The target is the ferric uptake regulation protein.

Target sequence: MASKLELICQAANIKMTPQRKVIAEVISNSSDHPDVEEIYKRANLIDPNISLATVYRTVSLLELHNLLKKLEIGDGKARYEANYSNARHHHHLIDVDSGEILEFADEELEQLKEKIAKKLGYELTDHRLELYGKKIKPE

Starting nanobody, numbered sequentially along the chain: QVQLQESGGGLVQPGGSLRLSCAASGSISGAFAVGWYRQAPGKQREPVAISFRGGETEYAEPVKGRFTISRDNAQNKVYLQMNSLKPEDTAVYYCWLDRDPSGRSSWGQGTQVTVSS

Predicted complex (target, then binder):
Amino acid sequence: MASKLELICQAANIKMTPQRKVIAEVISNSSDHPDVEEIYKRANLIDPNISLATVYRTVSLLELHNLLKKLEIGDGKARYEANYSNARHHHHLIDVDSGEILEFADEELEQLKEKIAKKLGYELTDHRLELYGKKIKPE
Amino acid sequence: QVQLQESGGGLVQPGGSLRLSCAASGSISGAFAVGWYRQAPGKQREPVAISFRGGETEYAEPVKGRFTISRDNAQNKVYLQMNSLKPEDTAVYYCWLDRDPSGRSSWGQGTQVTVSS
């Protein structure tokens, strides 16, 4: 069964070699926003012939075609997530201690962004929002 | 760590050409990838063209056939030849470099390209 990212790549006329299918499957099944090394480790377990260079080239190709989002957070390594056409209005919170990335969406936040743009005389066409924080210590 | 300096931006009419140049403060011959990103006003920065070590190149779909990336390893320069320019190519163009696949990117300060009649 083809991964969700593989299907989107095929719809975008990206040639899906066997190694690209494995890499797309890894990314599609990852919810933790992996960097290139983690994608490589996971892909290599499935197909030992996949190299780090192949993963990097595949990720770069998919980013070029707007099929992956590259998350350049702080001074850390770039992280990646699939760019699904219907995955609108989700944002990221970065744990400043661990580097973990949490996804969130909030309808009131989306309405507020459009309200602010309209108040300034603009129609909102795009946005970028990233939150940074520390875990609240449990008692 | 490697410093990058873009030049060659400017104002050009639709259908015109520009050649962007990027000078690196260090060797680019060992870099895993070099290339160009662009950022239009109010948009997210997007990749335009990539040149991998070994000579393979990749292009974003909107620029295929119109833009050509090249490099001069001896002079530590990267170029972007931009032909058949369109108003939608208007953006700040950034040179970038990855020394290795898992490391941090180096970025230039950007050069403005404006395509307008």

All structures and outcomes here were predicted by computer and judged at the interface, not measured.

The first step combined F32M in CDR1 with I50R in CDR2, and computed binding went down sharply. Phe32 had rested on the target's Ala53 and Tyr56, and Ile50 on its Leu64. The variant had no reliable pose, though a charge beside that leucine was a plausible liability.

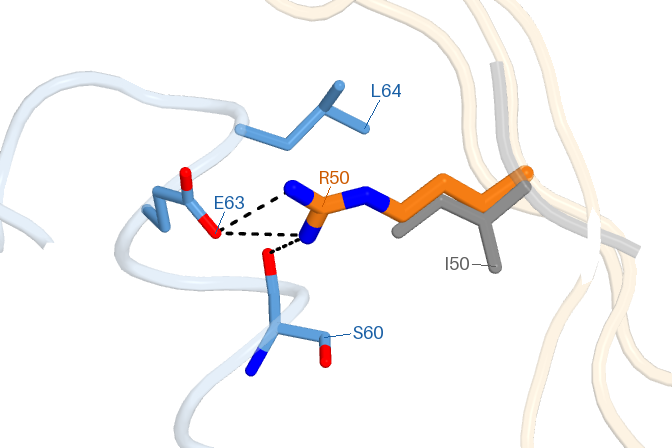
I50R near target Ser60, Glu63 and Leu64, with the old side chain gray, the new one orange and target residues blue. The close-ups each come from a single predicted structure, whose polar contacts are dashed; some don't hold up in repeat predictions, and the text doesn't count them.

F32I with P101L in CDR3 ranked higher and became the template for further replacements. Ile32 kept the target's Tyr56 but gave up Ala53, while Leu101 added Ala53 to proline's contacts with Leu52 and Tyr56. Leucine may have covered this hydrophobic patch better, though neither replacement was tested alone.

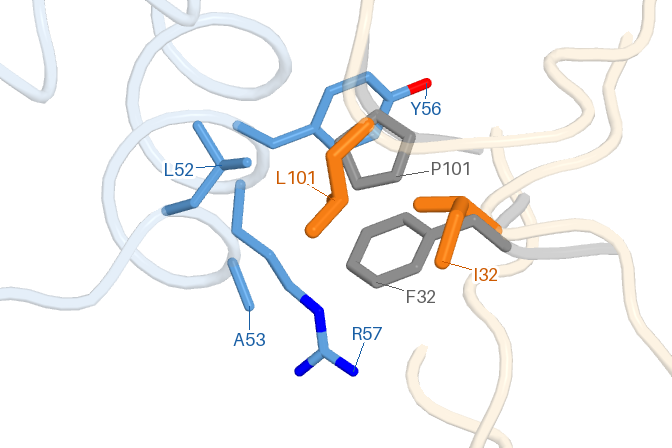
P101L and F32I beside target Leu52, Ala53, Tyr56 and Arg57.

Next, L101P and G103I were predicted to diminish binding. Proline traded the target's Ala53 for Val36. Gly103 had formed a backbone hydrogen bond with target Ala78, whereas isoleucine found no stable partner. Hydrogen bonds from the binder's Tyr37 and Arg104 also disappeared, suggesting a wider disturbance.

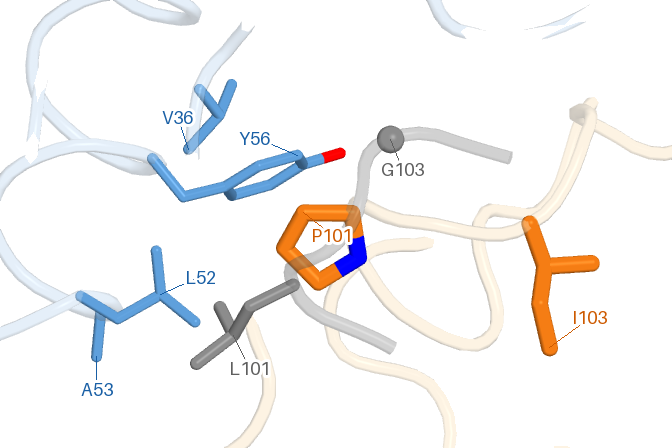
L101P and G103I with target Val36, Leu52, Ala53 and Tyr56.

With A33F and R104Q, the design ranked far lower and could not be placed confidently. Ala33 had sat against the target's Tyr56, perhaps leaving no room for a ring. Arg104 had hydrogen-bonded to the backbone of target Asp75, despite lying near the similarly charged Lys77.

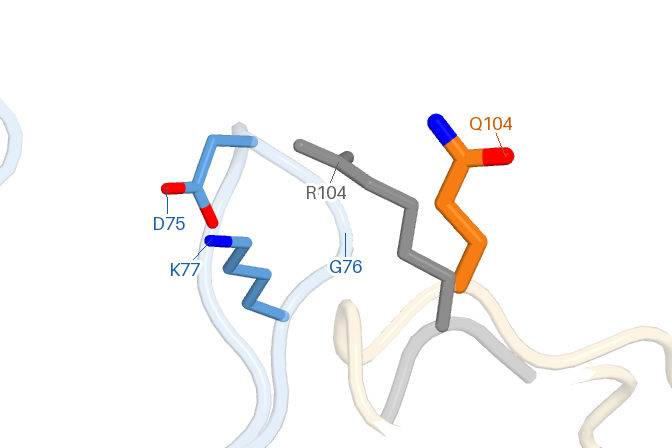
R104Q overlaid on the earlier pose, near target Asp75, Gly76 and Lys77.

A33M plus F52D also sent computed binding steeply down, leaving no dependable pose. Phe52 in CDR2 had lain across the target's helical residues Tyr56, Arg57 and Ser60, a surface that a small, charged aspartate would probably cover poorly. Methionine may also have crowded position 33.

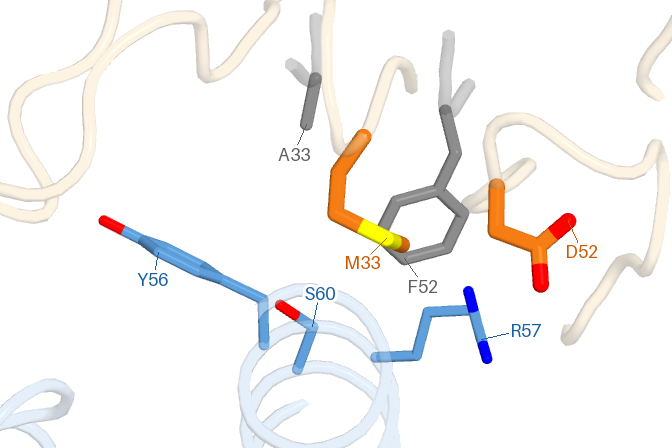
F52D and A33M beside target Tyr56, Arg57 and Ser60.

Y59T and L101Y were predicted to boost binding, and both were carried forward. Position 59 in CDR2 only grazed the target's Leu64 either way. Tyr101 met the same Leu52, Ala53 and Tyr56 as leucine, possibly with a broader face. The framework's Gln44 also gained a backbone hydrogen bond to target Asp126.

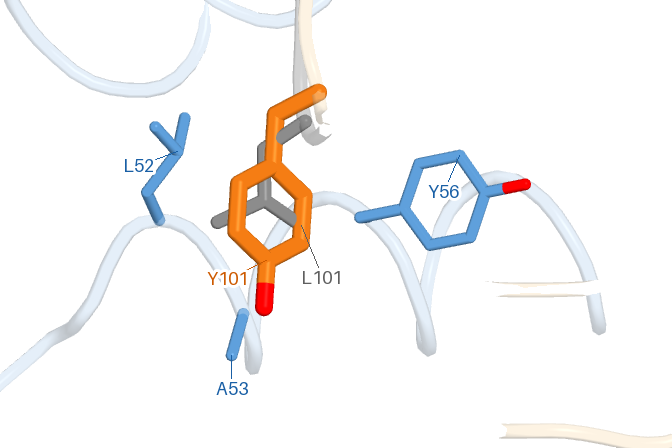
L101Y against target Leu52, Ala53 and Tyr56.

Pairing I32F with G103I ranked much lower, and the pose became uncertain. Ile32 had touched the target's Tyr56, as phenylalanine did originally. Suspicion therefore fell more on position 103, where a branched side chain might have upset the backbone pairing with target Ala78.

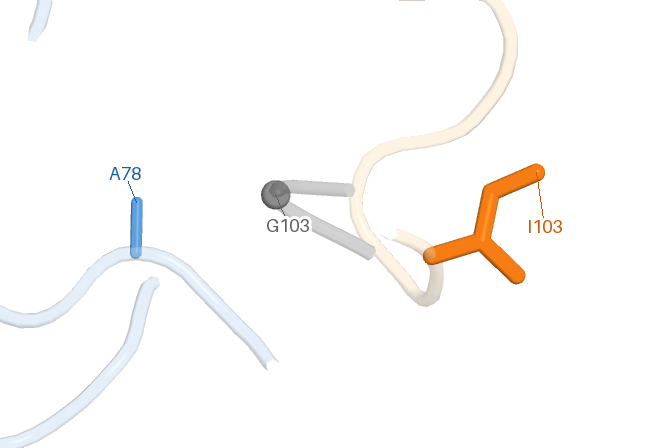
G103I overlaid on the earlier pose, next to target Ala78.

Computed binding fell heavily with I32Y and S102W. Tyr32 still met the target's Tyr56. Ser102 had made little contact, while tryptophan leaned on target Lys77 and paired its backbone with Ala78. However, the binder's Tyr37 lost contacts with Glu63 and Lys70, and Ile50 left Leu64, which may have outweighed those gains.

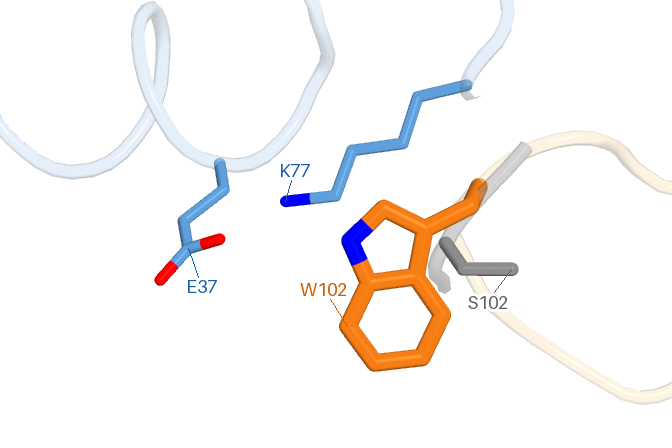
S102W near target Glu37 and Lys77.

I32W together with D98S in CDR3 ranked far below the template. Trp32 added the target's Ala53 to its Tyr56 contact. Ser98 kept aspartate's hydrogen bond to Tyr56 but no longer packed against it, and the binder's Gln44, Gly103 and Arg104 each lost a contact. Shortening residue 98 may have loosened the loop.

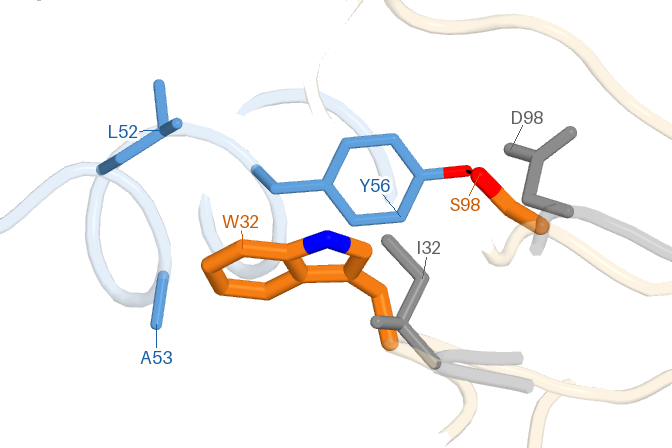
I32W and D98S with target Leu52, Ala53 and Tyr56.

I32V and E56D left computed binding essentially unchanged, so the template stayed. Valine still touched the target's Tyr56, and Asp56 in CDR2 preserved the salt bridge to target Arg57. These conservative replacements seemed tolerated, although the binder's Gln44 and Arg53 lost backbone hydrogen bonds.

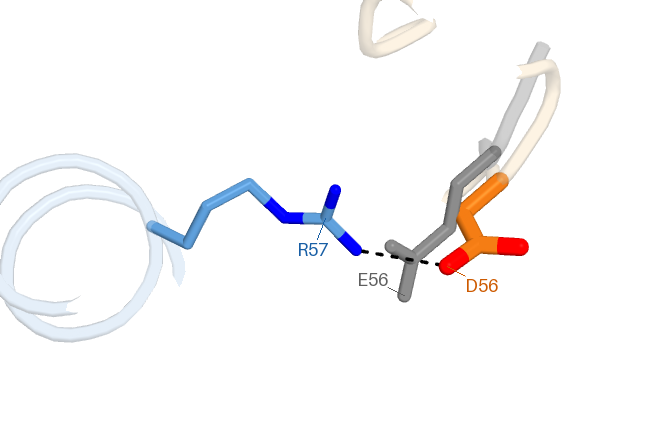
E56D beside target Arg57.

I32W returned with S105R in CDR3, and computed binding went up, making this the new template. Trp32 spanned the target's Leu52, Ala53 and Tyr56, where isoleucine had reached only Tyr56. Ser105 had merely brushed target Lys70, but arginine formed a salt bridge with Glu63 despite that nearby positive charge. The binder's Tyr101 gained Val36, and Ser102 and Gly103 made backbone hydrogen bonds to Ala78 and Lys70, while Tyr37 and Pro47 lost some contacts. Given the earlier result with D98S, tryptophan's value apparently depended on its companions.

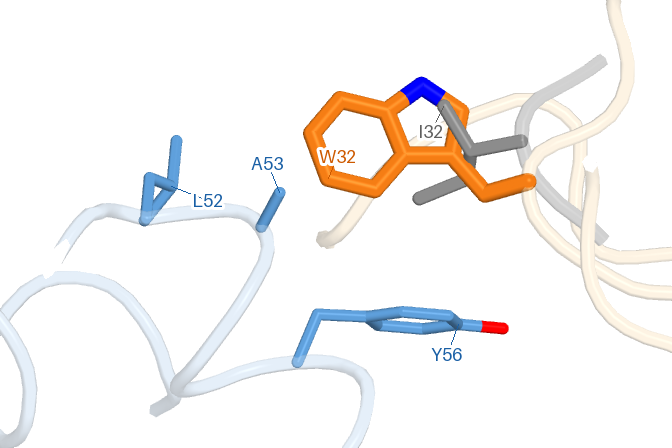
I32W against target Leu52, Ala53 and Tyr56.

Restoring two starting residues, through W32F and Y101P, was predicted to diminish binding greatly. Position 32 no longer reached the target's Leu52, and position 101 lost Val36. Shrinking both probably left too much of the hydrophobic patch uncovered.

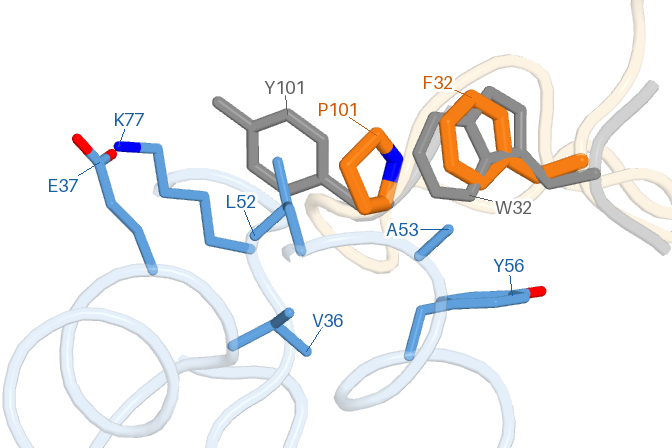
Y101P and W32F near target Val36, Leu52, Ala53 and Tyr56.

F52S with D98E ranked much lower and gave no trustworthy pose. Serine removed the ring lying over the target's Tyr56, Arg57 and Ser60, while glutamate lengthened a side chain already hydrogen-bonded to Tyr56. Either could have been responsible.

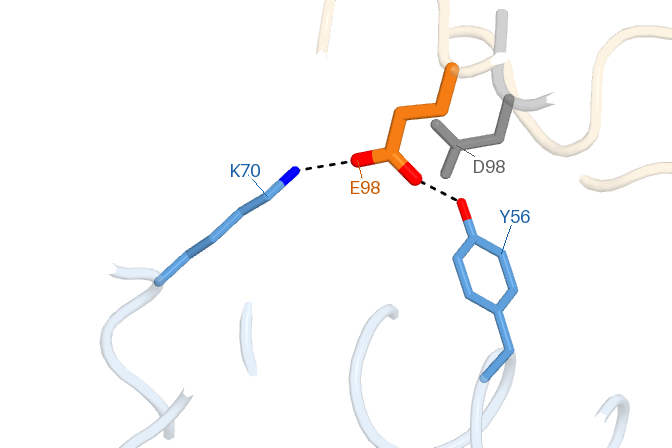
D98E near target Tyr56 and Lys70.

After E58N and R105F, computed binding dropped steeply, again without a credible pose. Glu58 in CDR2 had lain along the target's Leu61, Leu64 and His65, hydrogen-bonding to the histidine. Asparagine may have been too short for that, and phenylalanine could not reproduce arginine's salt bridge to target Glu63.

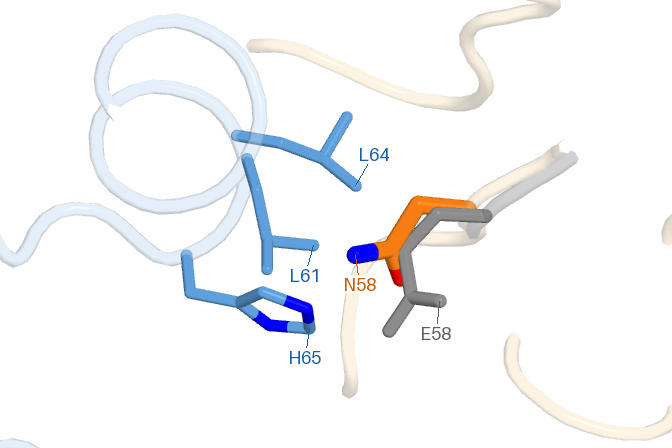
E58N overlaid on the earlier pose, beside target Leu61, Leu64 and His65.

Y101P and G103S ranked about level with the template and were not kept. Proline retained the target's Val36, Leu52 and Tyr56. Ser103 lost the backbone hydrogen bond to target Lys70, but the binder's Asp98 formed a salt bridge with that lysine and Arg104 bonded to the Glu72 backbone, perhaps compensating. Proline thus seemed acceptable here, with Trp32 still present.

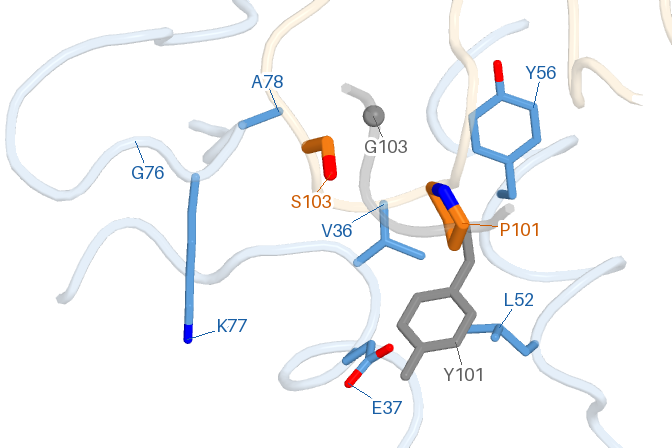
Y101P and G103S near target Val36, Leu52, Tyr56, Gly76 and Ala78.

D98E and D100S, both in CDR3, were predicted to cut binding substantially. Glu98 kept its hydrogen bond and packing with the target's Tyr56, which position 100 hardly touched in either form. Trp32 lost target Leu52 and Arg104 lost Gly76, but these modest changes did not explain so large a drop.

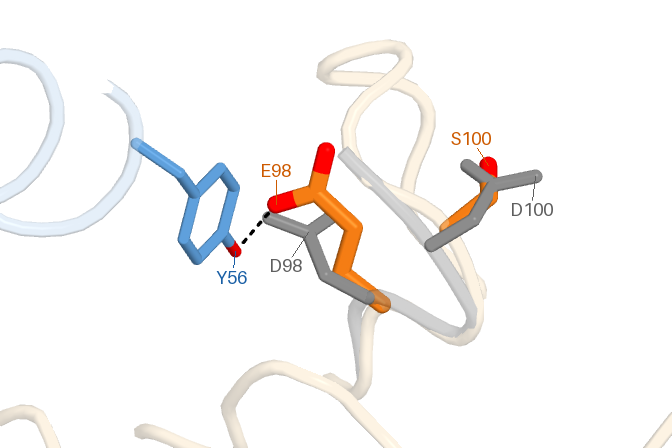
D98E and D100S around target Tyr56.

The pair E58M and R104H ranked far lower. Methionine kept only the target's Leu61, giving up Leu64 and the His65 hydrogen bond. His104 bonded to the backbone of target Gly76 instead of Asp75. The binder's Asp98 and Tyr101 stopped packing on Tyr56, and Arg105 lost its salt bridge, suggesting that CDR3 had shifted.

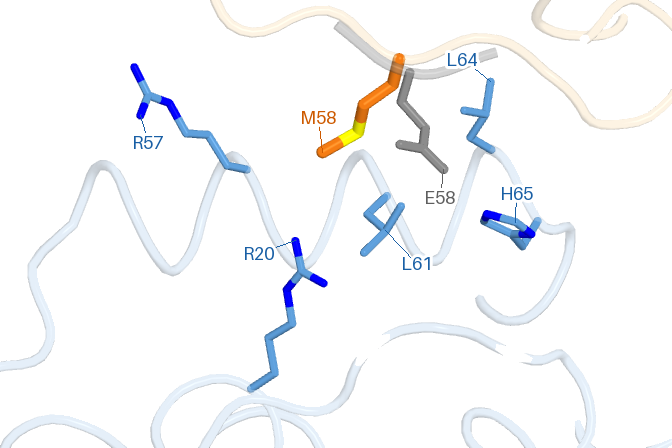
E58M among target Arg20, Arg57, Leu61, Leu64 and His65.

T59W with G103W drove computed binding far down. Position 59 remained at the fringe of the target's Leu64 and His65. Trp103 had no lasting contact in place of glycine's hydrogen bond to target Lys70, and the binder's Tyr101, Ser102 and Arg104 lost Tyr56, Ala78 and Gly76, respectively. The added bulk probably displaced the loop.

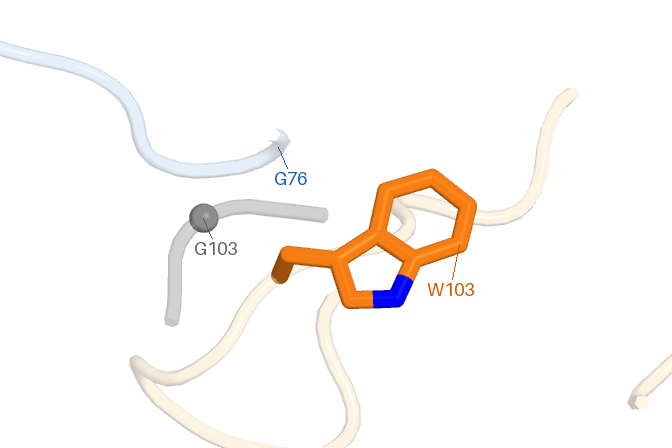
G103W near target Gly76, with the old binder overlaid on the new pose.

The best design was the template produced by I32W and S105R. It differed from the start by F32W, Y59T, P101Y and S105R, ranked far higher and had a confidently predicted interface.

Best design: QVQLQESGGGLVQPGGSLRLSCAASGSISGAWAVGWYRQAPGKQREPVAISFRGGETETAEPVKGRFTISRDNAQNKVYLQMNSLKPEDTAVYYCWLDRDYSGRRSWGQGTQVTVSS

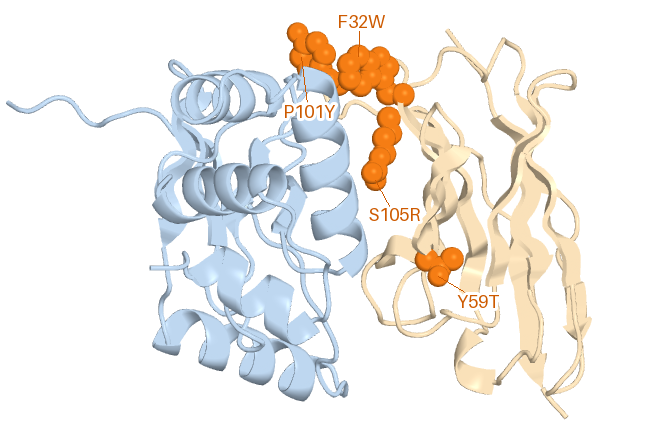
The final complex, with the target pale blue, the binder pale orange and side chains that differ from the start as orange spheres.

Overall, the predictions favored broad nonpolar coverage of the target's Val36, Leu52, Ala53 and Tyr56, supplied by the binder's Trp32 and Tyr101, though proline could serve at 101 in one context. Around Tyr56, they favored a small Ala33, the Phe52 ring and a hydrogen-bonding Asp98. The binder's Ile50 covered target Leu64, while Glu58 supplied both length and polarity near His65.

Complementary charges completed the modelled interface: an acid at binder position 56 for target Arg57, and Arg105 for target Glu63. In CDR3, small residues at 102 and 103, followed by Arg104, suited backbone hydrogen bonding to the target's Ala78, Lys70 and Asp75.

The predictions argued against bulk at binder positions 33, 102 and 103, a positive charge at 50, small polar residues at 52, and replacing Glu58, Asp98 or Arg104. Every step changed two residues, so these single-position preferences remain inferences.